# Substitutions in a nanobody against a DUF1878 family protein

Target, a DUF1878 family protein from Bacillaceae: MDSLEKRLATLEYYHTLMLQMIEPNRFPFYHLVMERGLTREEIEELYAICDELTYLHEEQKAQGLVIFTDLLTQFAGQLNEKLEIVETVQALSKQGLYKSLMNDFIALM

Starting nanobody, numbered sequentially along the chain: QLQLVESGGGLVQAGGSMRLSCAASRNIDNFRMGWHRQAPGKQRELVAKIYGTYIKYADSVKGRFTISRDNTKNTVYLQMNSLKVEDTAVYYCAALDIFNFERYWGQGTQVTVSS

Co-folded model of the target and the binder:
Amino acid sequence: MDSLEKRLATLEYYHTLMLQMIEPNRFPFYHLVMERGLTREEIEELYAICDELTYLHEEQKAQGLVIFTDLLTQFAGQLNEKLEIVETVQALSKQGLYKSLMNDFIALM
Amino acid sequence: QLQLVESGGGLVQAGGSMRLSCAASRNIDNFRMGWHRQAPGKQRELVAKIYGTYIKYADSVKGRFTISRDNTKNTVYLQMNSLKVEDTAVYYCAALDIFNFERYWGQGTQVTVSS
Repeated sequence: MDSLEKRLATLEYYHTLMLQMIEPNRFPFYHLVMERGLTREEIEELYAICDELTYLHEEQKAQGLVIFTDLLTQFAGQLNEKLEIVETVQALSKQGLYKSLMNDFIALM
Repeated sequence: QLQLVESGGGLVQAGGSMRLSCAASRNIDNFRMGWHRQAPGKQRELVAKIYGTYIKYADSVKGRFTISRDNTKNTVYLQMNSLKVEDTAVYYCAALDIFNFERYWGQGTQVTVSS
């Protein structure tokens, strides 16, 4: 194993130890993206999707809509293929990220 | 169930073009369709996906590959231009049912780009 690979393996081991120091149920979305191997850029793309859908969600609520199937289908159509739709929605909601939007998605599931 | 059958693969010289087709066994209106590829010893990676007007390409193929769909023929296409040796892989058609979230894969078609 070359020096770079050994250093990477050591860092990955330290990362595992650090995760054991964190309460596992507090950050289910962060655990999910690390478990599925998303890069920073892929996570930022997910946030951009959720930001846009949150904007539309607030507009549709202001117009009196209460069912958001079109937003869920847009989310599902754009979600990174490394992630499963239901699992990701649940993880975001439990961690308090995009909670209003994600809770309305959960109601459709 | 949805069945997907890829066609159009083969051998092509670098710089050449090739068009892959994916025929679906039924209507694909409510499916996110995509192309993935897997080179020997590598993980399967996204090449392109399409749902409605939303299209995404892998950075490595932007400007060279074009995904399209013809819902009247239940078919998805991948036009591959300016092919490079690193594009050599088995190409898989993929579908995601947008309402029940089930995923479907084709059998794959080999694309080999020679220098």

All structures and outcomes here come from computed predictions, not from measurements.

## Y54L

Problem: How does the starting design respond when Tyr54 in its CDR2 becomes leucine?

Solution: Y54L ranks worse. Tyr54 rests against the target's Gln78, whereas the mutant cannot be placed reliably on the target. Leucine may fit that glutamine less well, though the contacts do not show why. The starting design remains the parent.

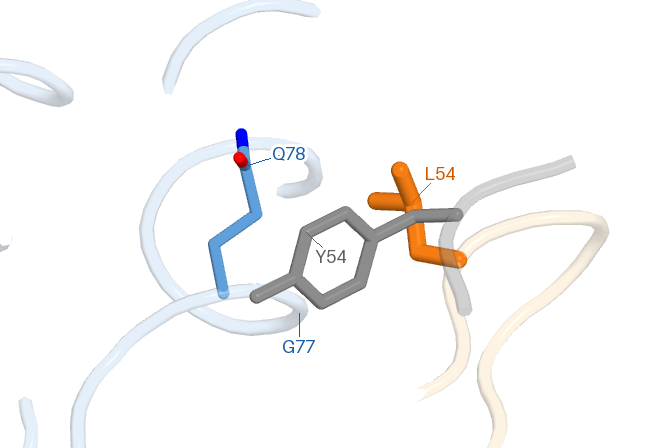
Y54L beside target Gly77 and Gln78, with the old side chain in gray, the new one in orange and target residues in blue. Throughout, dashed lines are the polar contacts of just the one model drawn; the text goes by what most predictions agree on, which may be fewer bonds.

## Y54S+L96F

Problem: What happens with serine at binder position 54 and phenylalanine at position 96 in CDR3?

Solution: Y54S+L96F is predicted to be deleterious. In the parent, these positions touch the target's Gln78 and Ile85, respectively; the mutant has no dependable pose. Serine offers little packing surface and phenylalanine adds bulk, so either could be responsible.

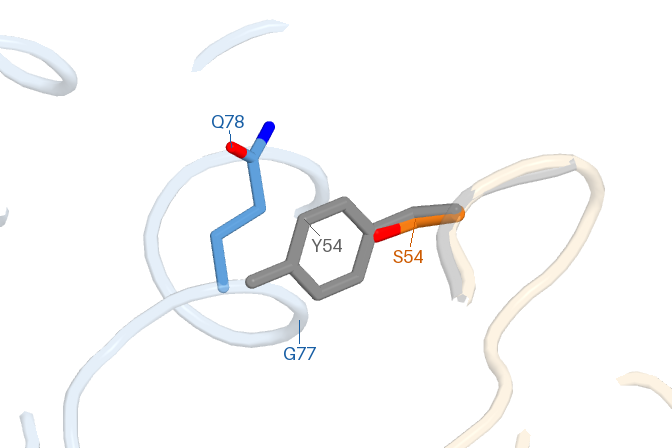
Y54S near target Gly77 and Gln78, with the mutant laid onto the parent's pose.

## K56H+F101M

Problem: How does the binder fare with histidine replacing Lys56 in CDR2 and methionine replacing Phe101 in CDR3?

Solution: K56H+F101M underperforms in silico, and its placement is uncertain. The parent's Lys56 forms a salt bridge with target Glu45, which a mostly neutral histidine is unlikely to keep. Its Phe101 lies against target Ala76, Ile85, Val86 and Met109, a nonpolar patch that may prefer a rigid ring. The two effects cannot be separated.

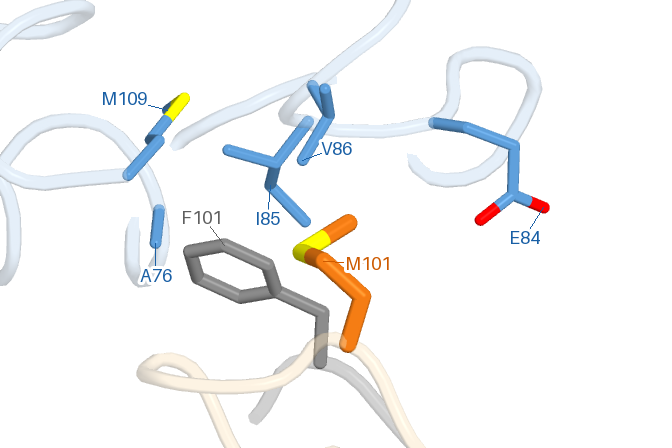
F101M superimposed on the parent's pose, with target Ala76, Glu84, Ile85, Val86 and Met109.

## R103Y

Problem: What follows from exchanging Arg103 in CDR3 for tyrosine?

Solution: With R103Y, the modelled interface deteriorates. Arginine pairs with the target's Glu84 and hydrogen-bonds to the backbone of its Leu83. No reliable pose emerges for the mutant, plausibly because tyrosine brings no positive charge to this acidic loop.

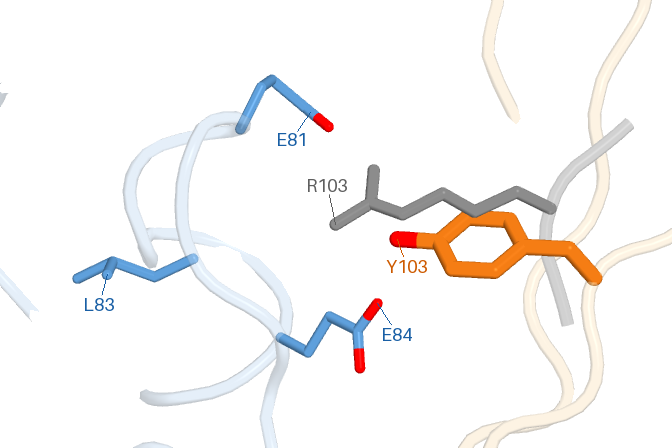
R103Y beside target Glu81, Leu83 and Glu84.

## Y51G

Problem: Tyr51 in CDR2 becomes glycine. How does the mutant compare with the parent?

Solution: Y51G is less likely to bind, by the model. The tyrosine covers target Gly77, whose lack of a side chain lets a ring approach the helix closely. Glycine in the binder probably gives up that packing and loosens CDR2, although the mutant's geometry is unresolved.

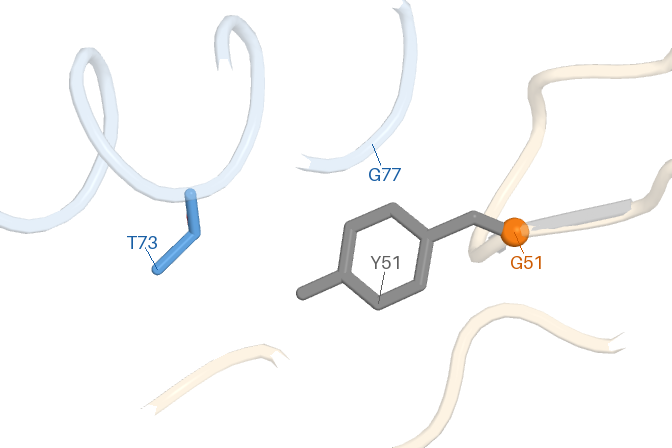
Y51G laid onto the parent's pose, near target Thr73 and Gly77.

## L96H

Problem: What is the effect of histidine in place of the binder's Leu96?

Solution: L96H ranks worse. Leucine makes a hydrophobic contact with target Ile85, and the mutant finds no convincing pose. A polar ring is probably a poorer partner for that aliphatic side chain.

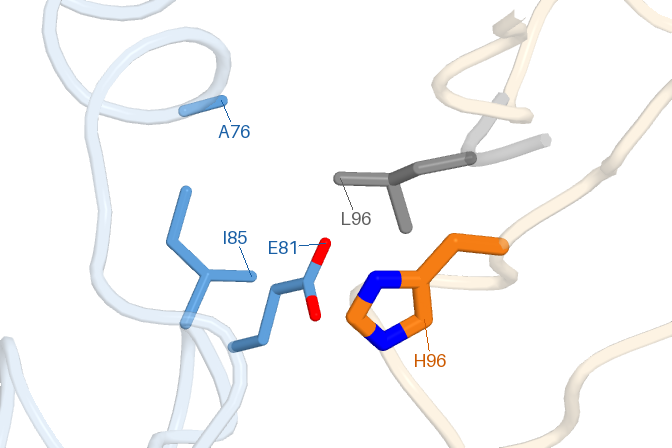
L96H with target Ala76, Glu81 and Ile85.

## K49H+Y54R

Problem: In CDR2, Lys49 becomes histidine and Tyr54 becomes arginine. What does the model predict?

Solution: K49H+Y54R ranks better and becomes the parent. Lys49 hydrogen-bonds to the backbone of target Gln78 and Leu79, while His49 only grazes target Gly77 and Leu79. Arg54 keeps the packing against target Gln78, adds a hydrogen bond to it and forms a salt bridge with target Glu52. In CDR1, Arg32 gains a hydrogen bond to the backbone of target Gly77. The new salt bridge is a tempting explanation, but this pair alone cannot show which substitution helps.

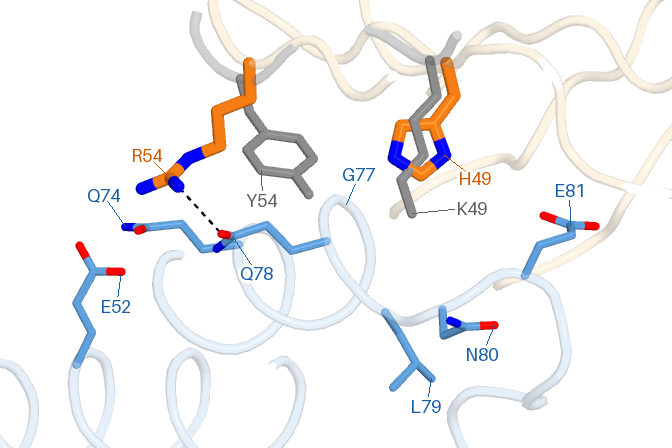
K49H+Y54R among target Glu52, Gly77, Gln78, Leu79 and their neighbours.

## R103E

Problem: With K49H+Y54R carried forward, what does glutamate do at binder position 103?

Solution: R103E is predicted to be strongly deleterious. In this parent, Arg103 forms salt bridges with target Glu81 and Glu84 and hydrogen-bonds to the backbone of target Leu83. The mutant cannot be positioned with confidence; reversing the charge presumably turns attraction into repulsion.

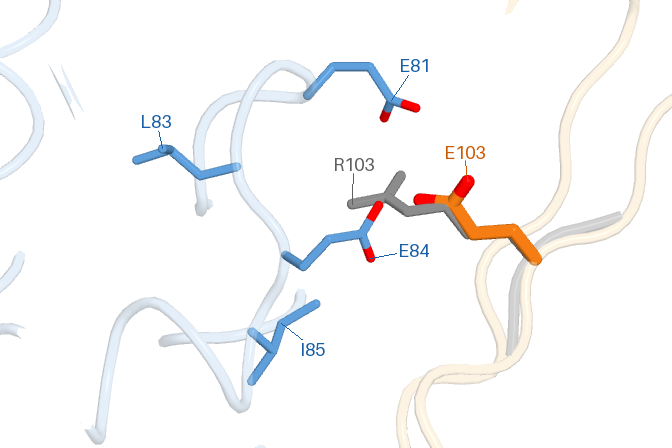
R103E superimposed on the parent's pose, beside target Glu81, Leu83, Glu84 and Ile85.

## L96W

Problem: How does tryptophan compare with leucine at binder position 96?

Solution: L96W ranks far worse. The parent's leucine sits against target Ile85, but the mutant yields no trustworthy complex. Tryptophan is also hydrophobic, which suggests that size and shape matter here too.

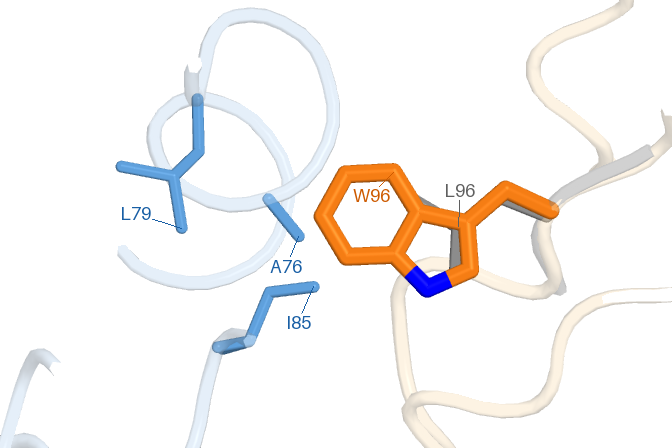
L96W laid onto the parent's pose, near target Ala76, Leu79 and Ile85.

## L96Y+R103L

Problem: CDR3 receives tyrosine at position 96 and leucine at position 103. Where does this mutant rank?

Solution: L96Y+R103L underperforms by a wide margin in silico, with no settled pose. Tyrosine may crowd the spot where Leu96 meets target Ile85, and leucine cannot reproduce the salt bridges from Arg103 to target Glu81 and Glu84. The share of each is unknown.

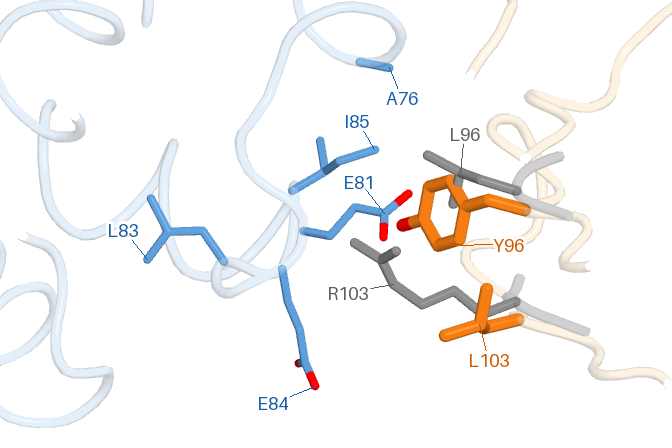
L96Y+R103L with target Ala76, Glu81, Leu83, Glu84 and Ile85.

## F101L

Problem: What happens when the binder's Phe101 becomes leucine?

Solution: The modelled interface deteriorates sharply with F101L. Phenylalanine spans the target's Leu72, Ala76, Ile85, Val86 and Met109. Leucine is nonpolar too, but is probably too small to cover this patch as the flat ring does. Its own contacts cannot be assigned reliably.

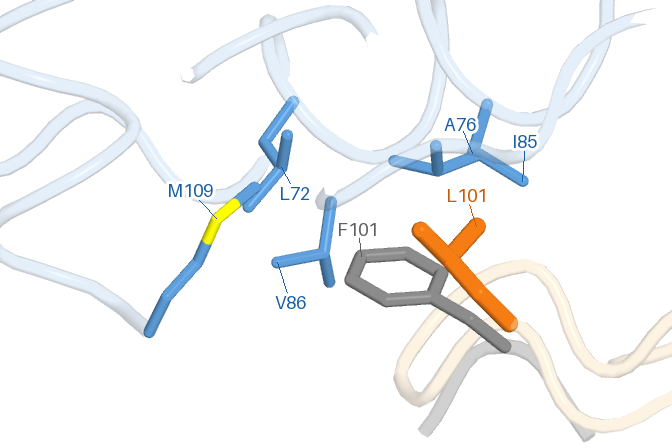
F101L overlaid on the parent's pose, among target Leu72, Ala76, Ile85, Val86 and Met109.

## R32I+F101K

Problem: What is expected from isoleucine at position 32 in CDR1 together with lysine at position 101 in CDR3?

Solution: R32I+F101K is much less likely to bind, by the model, and its pose is uncertain. The parent's Arg32 lies against target Gly77, hydrogen-bonds to the backbone of target Ala76, Gly77 and Leu79, and pairs with target Glu81. An isoleucine side chain can make none of those polar contacts, while Lys101 would bring a charge to the nonpolar patch. Both may contribute.

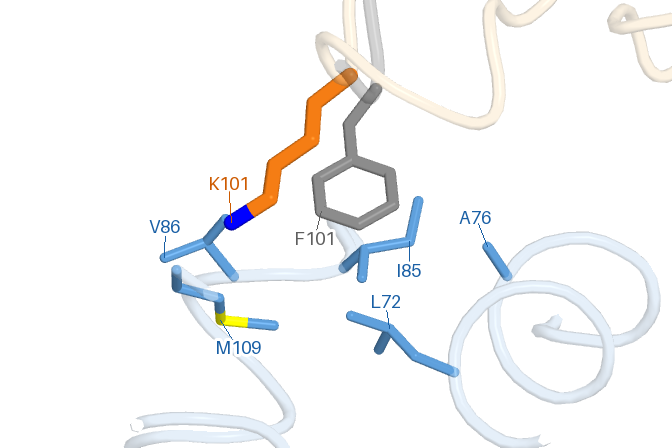
F101K laid onto the parent's pose, with target Leu72, Ala76, Ile85, Val86 and Met109.

## L96K

Problem: How does the binder respond to lysine in place of Leu96?

Solution: L96K ranks far worse. Leucine's contact with target Ile85 gives way to an unresolved interface. Although target glutamates lie nearby, this position seems to call for a compact nonpolar side chain.

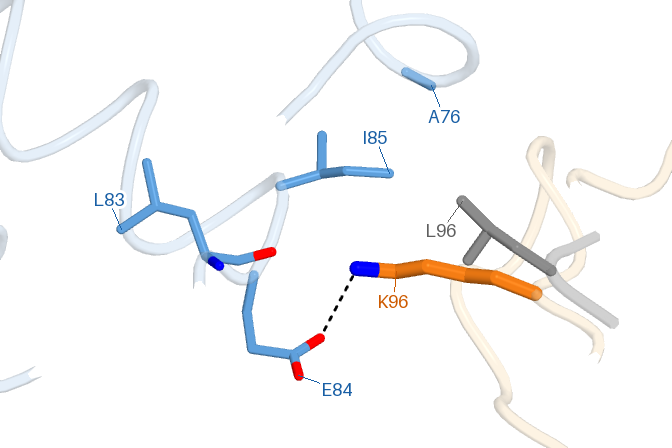
L96K near target Ala76, Leu83, Glu84 and Ile85.

## F101L+R103Y

Problem: What results from combining leucine at position 101 and tyrosine at position 103 in CDR3?

Solution: F101L+R103Y is predicted to be highly deleterious, and no credible pose emerges. The binder gives up both the ring that covers the target's nonpolar patch and the charge that pairs with its Glu81 and Glu84. Each substitution also ranks below its parent when made alone.

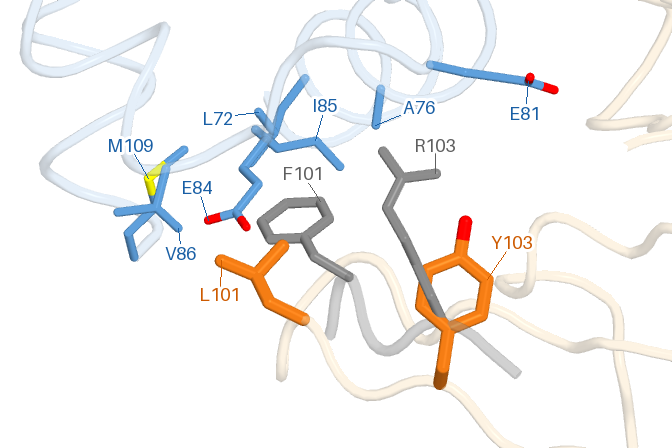
F101L+R103Y with target Leu72, Ala76, Glu81, Glu84, Ile85, Val86 and Met109.

## R32Y

Problem: Tyrosine replaces the binder's Arg32. What is the outcome?

Solution: R32Y underperforms in silico. Arginine's guanidinium group can donate hydrogen bonds to the target backbone around Gly77 while pairing with target Glu81. A neutral phenol probably cannot fill both roles, though the mutant's placement is too uncertain to confirm this.

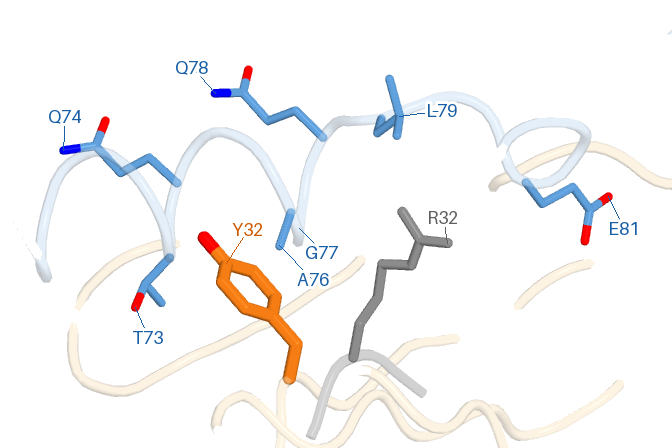
R32Y beside target Ala76, Gly77, Leu79, Glu81 and nearby residues.

## R54Y

Problem: What happens when binder position 54 returns to tyrosine while His49 stays?

Solution: R54Y ranks far better and becomes the parent. Tyr54 gives up arginine's salt bridge with target Glu52 and hydrogen bond to target Gln78, but still lies against that glutamine and hydrogen-bonds to target Gln74. Packing may be worth more here than a salt bridge made by a flexible side chain. This mutant differs from the starting design only by K49H, so that substitution is predicted to be beneficial on its own, although histidine's light contacts do not explain why.

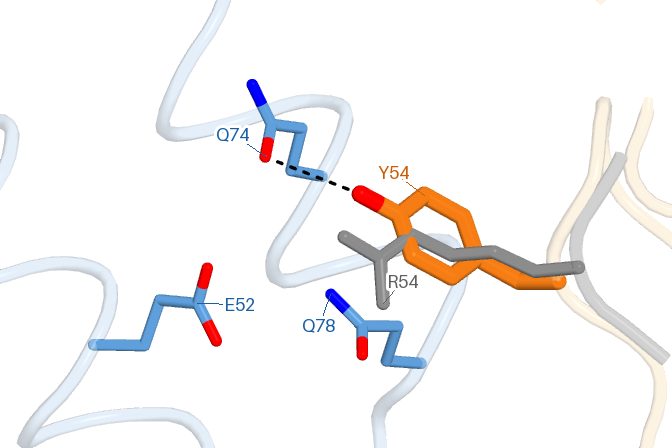
R54Y with target Glu52, Gln74 and Gln78.

## Y54T+L96F

Problem: In the parent carrying K49H, how do threonine at position 54 and phenylalanine at position 96 fare?

Solution: With Y54T+L96F, the modelled interface deteriorates greatly, leaving no reliable pose. Threonine may be too short to match tyrosine's contacts with target Gln74 and Gln78, and phenylalanine may fit less well than leucine against target Ile85. Neither substitution is tested alone.

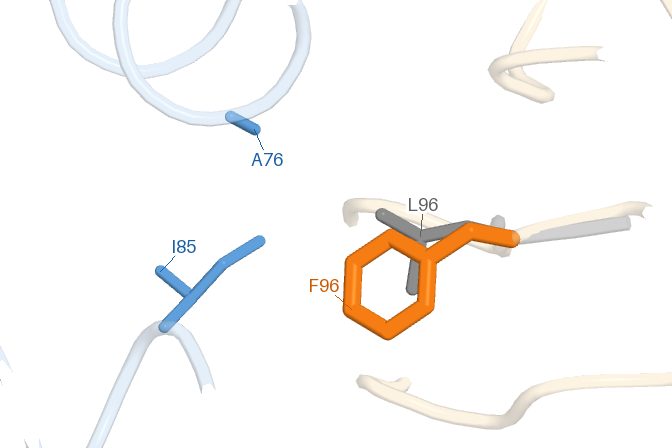
L96F beside target Ala76 and Ile85.

## I98L+F99I

Problem: In CDR3, Ile98 becomes leucine and Phe99 becomes isoleucine. How does the mutant compare?

Solution: I98L+F99I outperforms the parent in silico and is carried forward. Leu98 keeps isoleucine's contacts with target Thr73 and Ala76 and also reaches target Gly77. Phe99 leans on target Thr69 and Thr73, whereas Ile99 makes no lasting contact. Elsewhere, binder Tyr51 gains packing against target Gln74 and Gln78, and binder Arg32 loses its hydrogen bond to the backbone of target Ala76. The loops may sit more snugly along the helix, but the credit belongs to the pair.

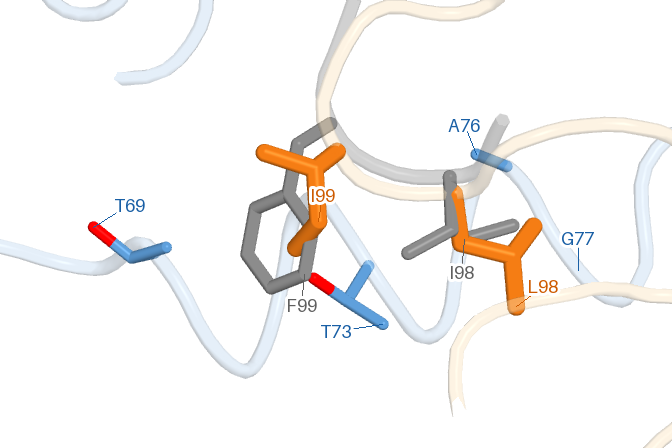
I98L+F99I with target Thr69, Thr73, Ala76 and Gly77.

## Y54I

Problem: With K49H+I98L+F99I in place, what does isoleucine do at binder position 54?

Solution: Y54I is predicted to be roughly neutral, and the parent is kept. In this parent, Tyr54 only rests against target Gln78, and isoleucine does the same. An aromatic ring therefore seems dispensable here. Y54L ranks worse in the starting design, a contrast that could reflect either side-chain shape or the different parent.

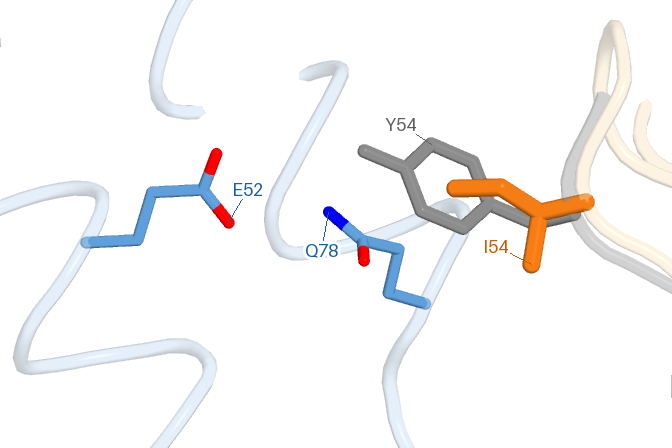
Y54I near target Glu52 and Gln78.

## K49H+I98L+F99I and what the target wants

The best design overall carries K49H+I98L+F99I, ranks far better than the starting design and has a confidently predicted interface.

Final sequence: QLQLVESGGGLVQAGGSMRLSCAASRNIDNFRMGWHRQAPGKQRELVAHIYGTYIKYADSVKGRFTISRDNTKNTVYLQMNSLKVEDTAVYYCAALDLINFERYWGQGTQVTVSS

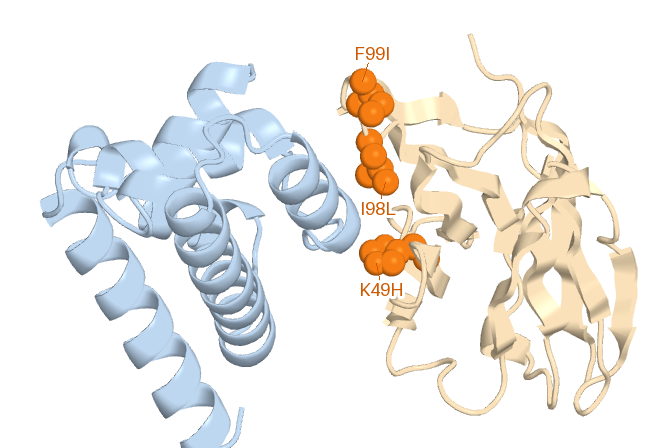
The whole final complex, with the target in pale blue, the binder in pale orange and the side chains that differ from the start as orange spheres.

The predictions favor arginine at binder positions 32 and 103, facing the target's acidic loop. Arg32 engages target Glu81 and the backbone of target Gly77 and Leu79, while Arg103 pairs with target Glu81 and Glu84. Alongside these charges, they favor closely fitted hydrophobic side chains: binder Leu96 against target Ile85, and binder Phe101 across target Leu72, Ala76, Ile85 and Val86.

Along the target helix from Thr73 to Gln78, the model prefers packing from binder Tyr51 and from Leu98, the latter tested only together with Ile99. Binder position 54 accepts tyrosine or, in the final background, isoleucine against target Gln78. Histidine is favored over lysine at binder position 49, where it touches and hydrogen-bonds to target Glu81 in the final complex. Binder Lys56 keeps its salt bridge with target Glu45, though its contribution is never isolated.

In the binder, the predictions argue against removing either arginine's charge, placing rings or lysine at position 96, replacing the ring at position 101, or stripping the side chain from position 51. They also disfavor trading tyrosine for arginine at position 54, even though that adds a salt bridge.